A tyrosine on one helix of the target, a DUF1018 domain-containing protein from Flavobacteriales, anchors a patch of mixed charged and nonpolar side chains. An 88-residue minibinder is modelled against that patch. Everything said here about structure and binding comes from computational prediction, not measurement.

Target: MITTDQIKTIQTIFSSKKKLDRDERLAYISGFFQQDIKSLKDLTKIQAIHLTRHLNGEETKQFQIYAYFDTQNPQHRALLARCHELGWVQDDNPNFVDLNRLGAWLISKRSPVKKALQDMSHKEVSKVIFAIENMIKGKYQ

Starting binder: SYERYLRRVREVKESPSPGPEKYRKLKRLLKEFARVIGVRGELFRELEEIEDPKSLRRYIYRLAGRPSITPEMEEVLIQIGDEVKKLE

Backbone model:
Amino acid sequence: MITTDQIKTIQTIFSSKKKLDRDERLAYISGFFQQDIKSLKDLTKIQAIHLTRHLNGEETKQFQIYAYFDTQNPQHRALLARCHELGWVQDDNPNFVDLNRLGAWLISKRSPVKKALQDMSHKEVSKVIFAIENMIKGKYQ
Amino acid sequence: SYERYLRRVREVKESPSPGPEKYRKLKRLLKEFARVIGVRGELFRELEEIEDPKSLRRYIYRLAGRPSITPEMEEVLIQIGDEVKKLE
Repeated sequence: MITTDQIKTIQTIFSSKKKLDRDERLAYISGFFQQDIKSLKDLTKIQAIHLTRHLNGEETKQFQIYAYFDTQNPQHRALLARCHELGWVQDDNPNFVDLNRLGAWLISKRSPVKKALQDMSHKEVSKVIFAIENMIKGKYQ
Repeated sequence: SYERYLRRVREVKESPSPGPEKYRKLKRLLKEFARVIGVRGELFRELEEIEDPKSLRRYIYRLAGRPSITPEMEEVLIQIGDEVKKLE
């Protein structure tokens, strides 16, 4: 969960850089994560890192956390191969899948399983792979 | 690229118009900008239904935080929101 130091950092940045009140900050943050965020205490440590980098003007990959994968899991590797076939690749390194794009899709209405990839069962990953394969077929038809 | 929208915000800011007229001008400006930056469907209909400055300001900041919003788009949204805040 988010630390007290991370909360203080985020509050300080909002106060100095954007001049937003508490309700405005939570609205902004809710837009950033596309989730209803009612308190900074509800953020994870990783979400706080992404938000802080964004607020400091750094590029952020706020959806990347949903696409973290196990390189020793054959299903995860198969899923990433399908994403590469879709062209979901990094702009500056097209040999690698854009995990932010996959992560954003996993939490969208289009995903059959709305959770982080590393939290999915074997059967749930199979549903995701099937959905991605159908998208590949639709792209070329 | 969005300088015409920043200029229009400044014109409302400097106008002697009463608050209700400023609200209508700022909301119209926001609706036009929202279409330009790709706001569609339910998100756009939500904007159309907002009738008070506080709700409009919250909508603006929620929109400004979205991942698809570039720094240039965010600047326009924040300036509109700052002027709407003055009407509360």

On the binder's helix 4, Arg57 forms salt bridges with target Asp21 and Glu24, Ala64 rests on target Tyr28, and Gly65 makes a backbone-to-backbone hydrogen bond with target Phe32. From helix 5, Glu74 reaches target Lys18 and Tyr28. Every replacement is made in the binder and judged against the incumbent, the best design so far.

With Arg62Tyr on helix 4, predicted binding appears enhanced. The arginine lies against target Ala27, whereas the tyrosine covers Ser30 and Gly31, small residues that plausibly leave room for a flat ring. Although binder Glu74 loses its hydrogen bond to target Tyr28, this mutant becomes the incumbent.

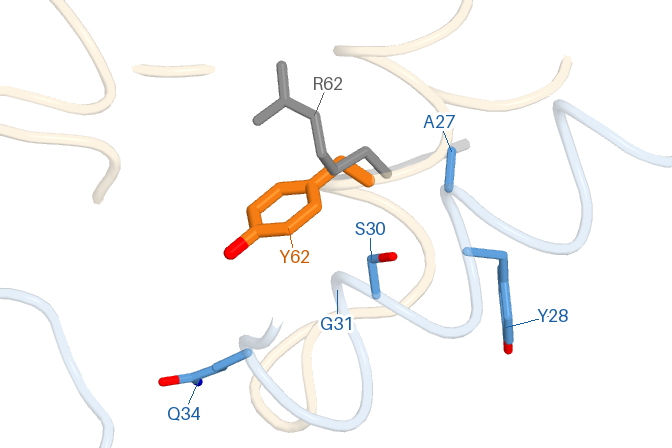
Arg62Tyr near target Ala27, Ser30 and Gly31, with the old side chain gray, the new one orange and target residues blue. These views use one predicted model apiece and draw its polar contacts as dashes; some don't hold up in repeat predictions, and the text doesn't count them.

Glu74Asp on helix 5: a probable large impairment. Both acids form a salt bridge with target Lys18, so the contacts don't explain the drop. Aspartate is a methylene shorter and may make the pairing less comfortably.

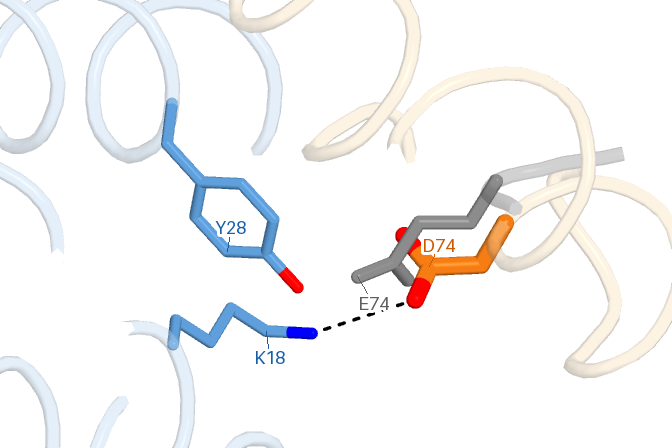
Glu74Asp with target Lys18 and Tyr28.

The predicted consequence of Gly65Ser on helix 4 is greatly weakened binding. The serine hydrogen-bonds to the backbone of target Tyr28 and Phe32 and presses against both and Gly31, but the pose shifts. Binder Arg58 and Pro67 find new contacts, while Arg57 loses target Asp21 and Ala64 leaves Tyr28. Even a small side chain seems to disturb the close approach glycine allows.

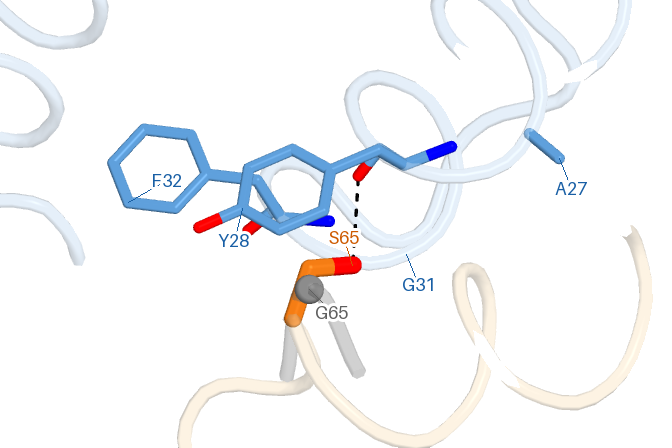
Gly65Ser with target Tyr28, Gly31 and Phe32.

In the Glu46Met mutant, the modelled interaction is about the same. Neither side chain at this helix 3 position touches the target consistently, so the incumbent stays.

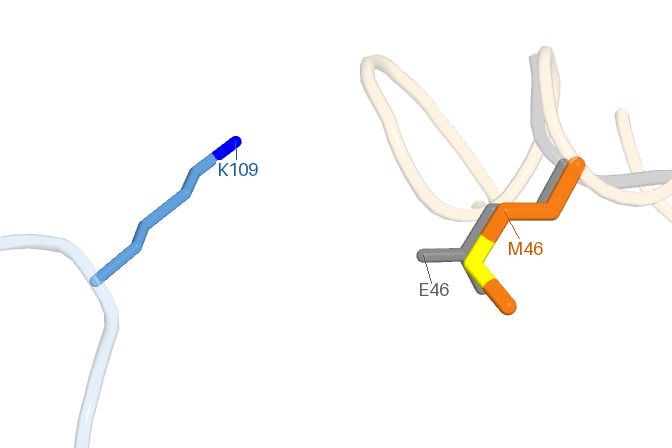
Glu46Met with target Lys109.

Asp82His and Lys85Arg, together on helix 5, give an expected improvement in affinity. Asp82 has no steady partner, while histidine grazes target Lys18, Lys19 and Leu20. Lys85 pairs with target Asp21 and Glu24; arginine keeps Glu24 and trades Asp21 for a hydrogen bond to the Lys19 backbone, a double duty that suits its branched tip. Binder Glu74 also regains target Tyr28. The credit can't be divided, and both replacements carry forward.

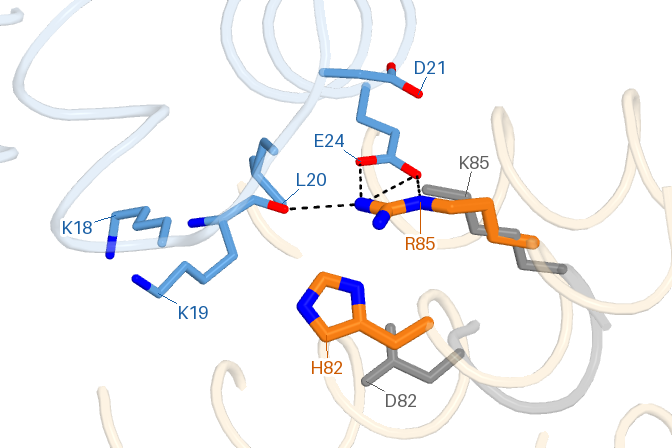
Asp82His and Lys85Arg with target Lys18, Lys19, Leu20, Asp21 and Glu24.

Following Tyr61Arg and Tyr62Arg on helix 4, the target is predicted to be bound less well. Arg61 retains the tyrosine's packing on target Leu20 and Glu24 and adds a salt bridge to Glu24. Arg62 only brushes target Ala27, Tyr28 and Gly31. Losing the ring over Ser30 and Gly31 may matter, but this pair can't assign blame.

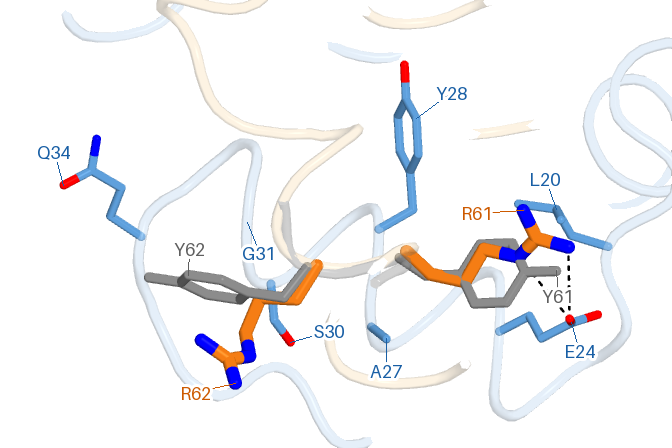
Tyr61Arg and Tyr62Arg with target Leu20, Glu24, Ala27, Ser30 and Gly31.

With Ala64Leu on helix 4, modelled binding appears sharply diminished. Leucine still touches target Tyr28, but binder Glu74 loses that ring and Arg85 loses the target Lys19 backbone. The extra bulk probably displaces helix 5 from its partners.

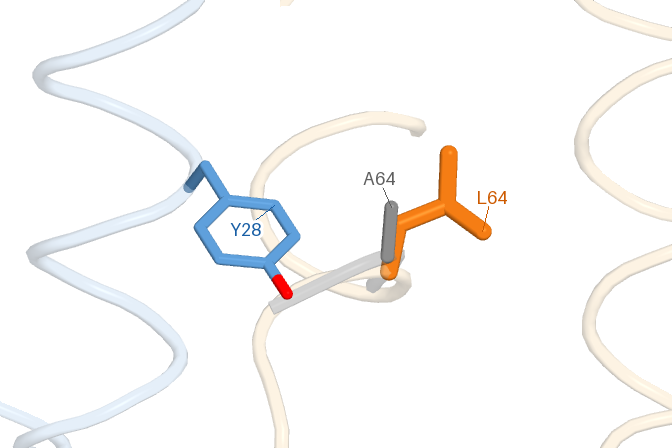
Ala64Leu with target Tyr28.

Arg58Trp on helix 4 plus Glu74Trp on helix 5: a probable severe impairment. In the incumbent, Arg58 pairs with target Asp36, and Glu74 holds Lys18 and Tyr28. Tryptophan can form neither salt bridge, but the mutant yields no reliable binding pose, so neither replacement can be singled out.

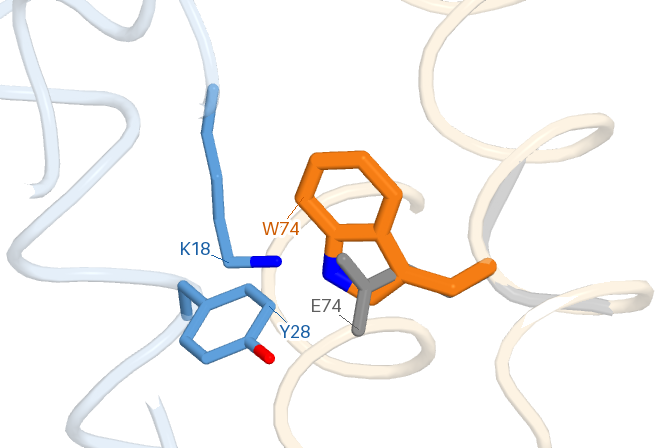
Glu74Trp near target Lys18 and Tyr28, with the mutant overlaid on the incumbent's pose.

The computed consequence of Arg85Tyr is much weaker binding. The salt bridge to target Glu24 and the hydrogen bond to the Lys19 backbone both vanish, and tyrosine finds no steady partner. Binder Glu74 also stops packing on target Tyr28. Position 85 seems to need a long, positive side chain.

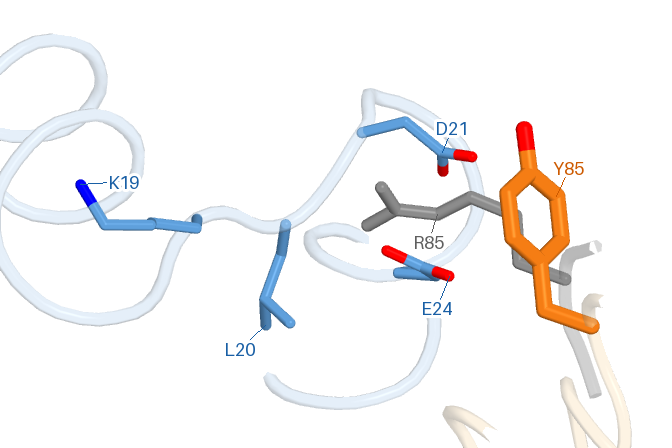
Arg85Tyr with target Lys19, Asp21 and Glu24.

In the mutant combining Arg57His and Gly65Leu on helix 4, the predicted interaction is drastically weakened, with no dependable pose. Histidine is shorter and mostly neutral, a poor stand-in for arginine against target Asp21 and Glu24. Leucine adds bulk where glycine meets the Phe32 backbone. Either could be responsible.

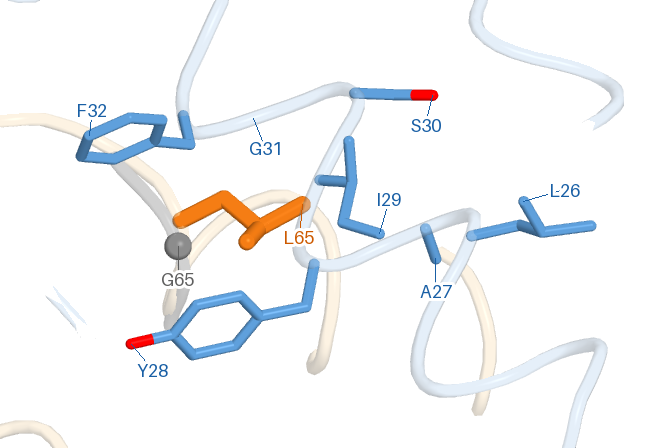
Gly65Leu near target Tyr28, Gly31 and Phe32, with the mutant overlaid on the incumbent's pose.

Tyr61Arg alone gives a steep expected decline in affinity. Again it packs on target Leu20 and Glu24 and gains a salt bridge, but binder Glu74 loses target Tyr28 and Arg58 loses Asp36. Another positive charge may be unwelcome where binder Arg57 and Arg85 already serve Glu24. The contacts don't explain why the earlier double mutant suffers less.

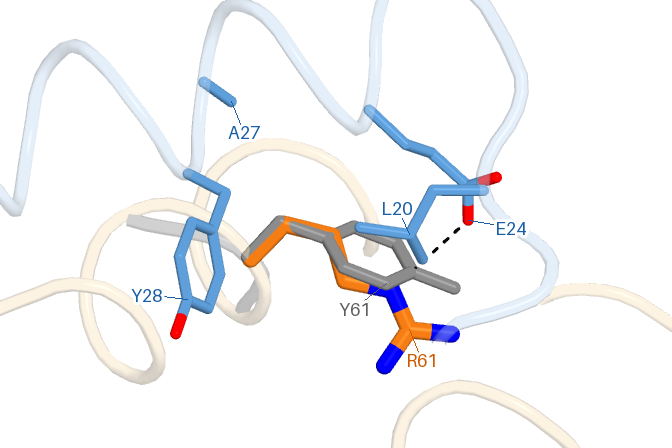
Tyr61Arg with target Leu20, Glu24 and Tyr28.

Following Arg66Phe, in the loop after helix 4, the target should be bound about as well, by prediction. Either side chain lies on target Gly31, and binder Tyr62 gains a contact with Ala27 to no clear benefit. Arg66 stays.

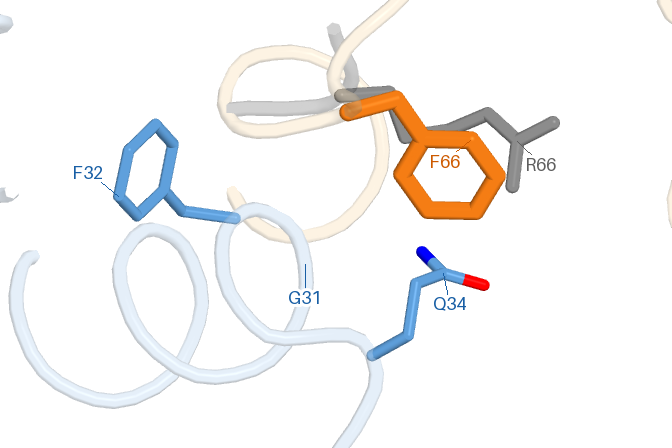
Arg66Phe with target Gly31, Phe32 and Gln34.

With Glu74Asp, now on the current incumbent, predicted binding appears greatly diminished. The salt bridge to target Lys18 survives, but the hydrogen bond and packing with Tyr28 go, as does binder Arg58's pairing with target Asp36. Aspartate fails on both backgrounds, suggesting that reach matters beyond charge.

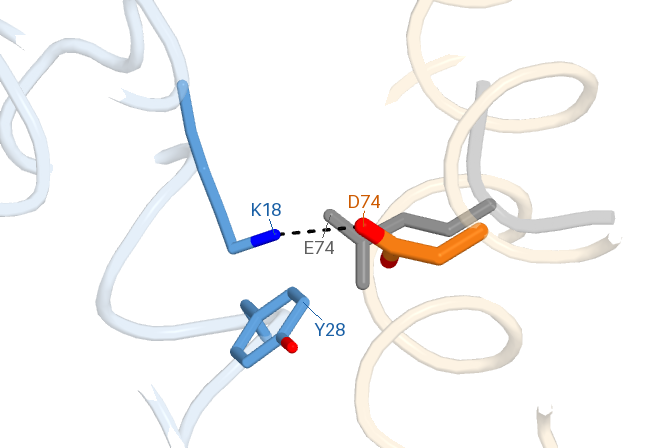
Glu74Asp with target Lys18 and Tyr28.

Glu42Arg on helix 3: probably a wash for binding. The glutamate just skims target Lys109 and the arginine has no lasting contact, which fits a peripheral position. The incumbent stays.

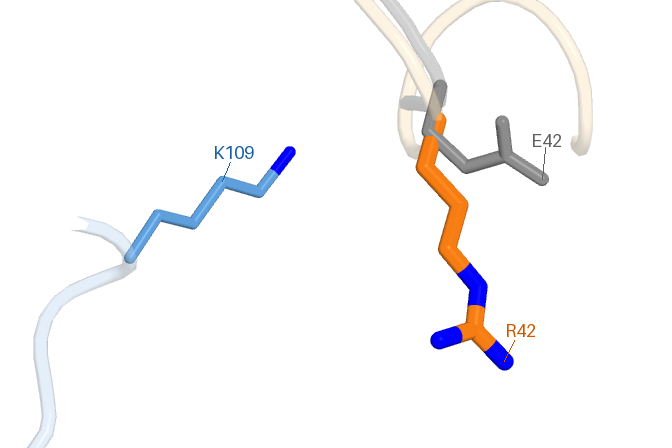
Glu42Arg with target Lys109.

The predicted consequence of Tyr61Met is stronger binding. Methionine packs on the same target Leu20 and Glu24, while binder Tyr62 gains a hydrogen bond to target Gln34 and Arg85 settles against Glu24. Binder Arg58 gives up target Asp36. Flexible like arginine but uncharged, methionine may fit the patch while letting its neighbours seat better. This mutant takes over as incumbent.

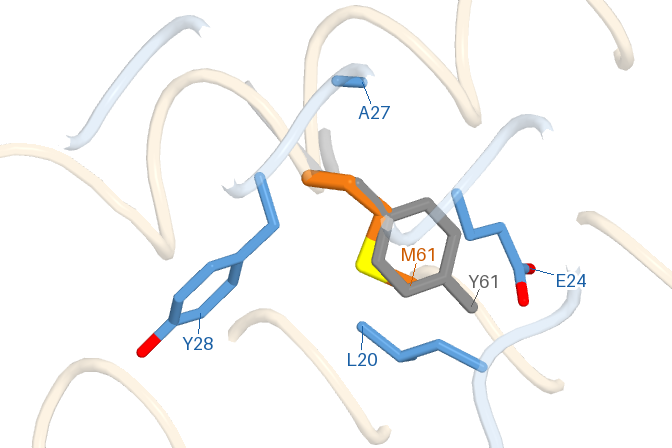
Tyr61Met with target Leu20, Glu24 and Tyr28.

In the mutant with Gly65Leu and Arg85Lys, the modelled interaction is far weaker, and no trustworthy pose emerges. At stake are glycine's backbone bond to target Phe32 and arginine's hold on Lys19 and Glu24. Leucine is the likelier culprit, since earlier designs dock with Lys85 and even serine at 65 does badly, but it is never tested alone.

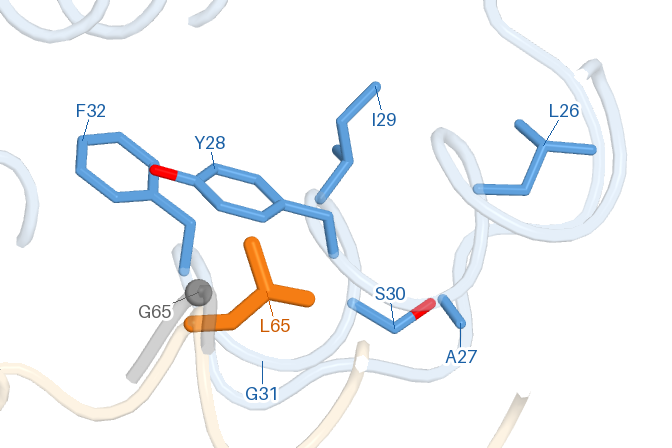
Gly65Leu near target Tyr28, Gly31 and Phe32, with the mutant overlaid on the incumbent's pose.

Arg58His on helix 4 gives no real change in expected affinity. Arginine only grazes target Asp23 and Ala27; histidine packs on Ala27, while binder Tyr62 loses its bond to target Gln34. Arg58 is retained.

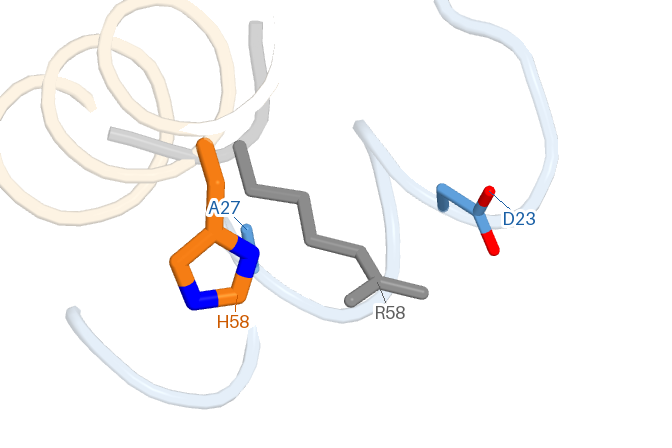
Arg58His with target Asp23 and Ala27.

The best design overall carries Tyr61Met, Arg62Tyr, Asp82His and Lys85Arg. It is predicted to bind far better than the start, with a confidently modelled interface.

Final binder: SYERYLRRVREVKESPSPGPEKYRKLKRLLKEFARVIGVRGELFRELEEIEDPKSLRRYIMYLAGRPSITPEMEEVLIQIGHEVRKLE

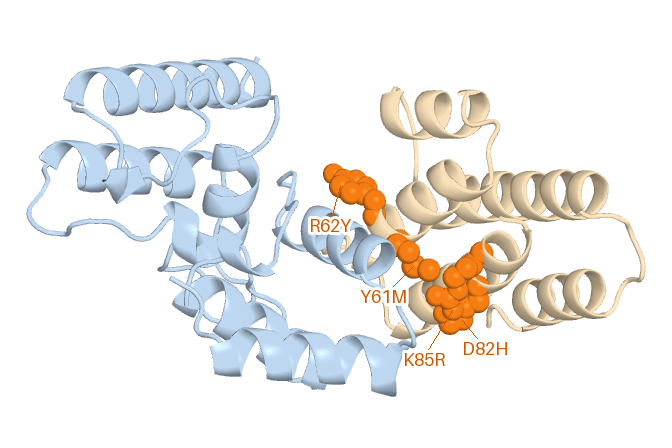
The final complex, with the target pale blue, the binder pale orange and side chains that differ from the start as orange spheres.

The predictions favor a close-fitting helix 4: glycine at 65 against the target Phe32 backbone, and a small alanine at 64 on Tyr28. Beside them, they favor a flexible, uncharged methionine at 61 on target Leu20 and Glu24, and tyrosine at 62 over Ser30 and Gly31, within reach of Gln34. Binder Arg57 supplies positive charge for target Asp21 and Glu24.

On helix 5, they favor a full-length glutamate at 74 for target Lys18 and Tyr28, and arginine at 85 for Glu24 and the Lys19 backbone. In the final model, binder Ile78 packs on target Lys18, and His82 hydrogen-bonds to the backbone of Lys18 and Lys19, though its own contribution is not isolated.

The replacements tried singly at binder positions 42, 46, 58 and 66 make little predicted difference. What the models argue against is added bulk at 64 or 65, a shorter acid at 74, arginine at 61 and tyrosine at 85.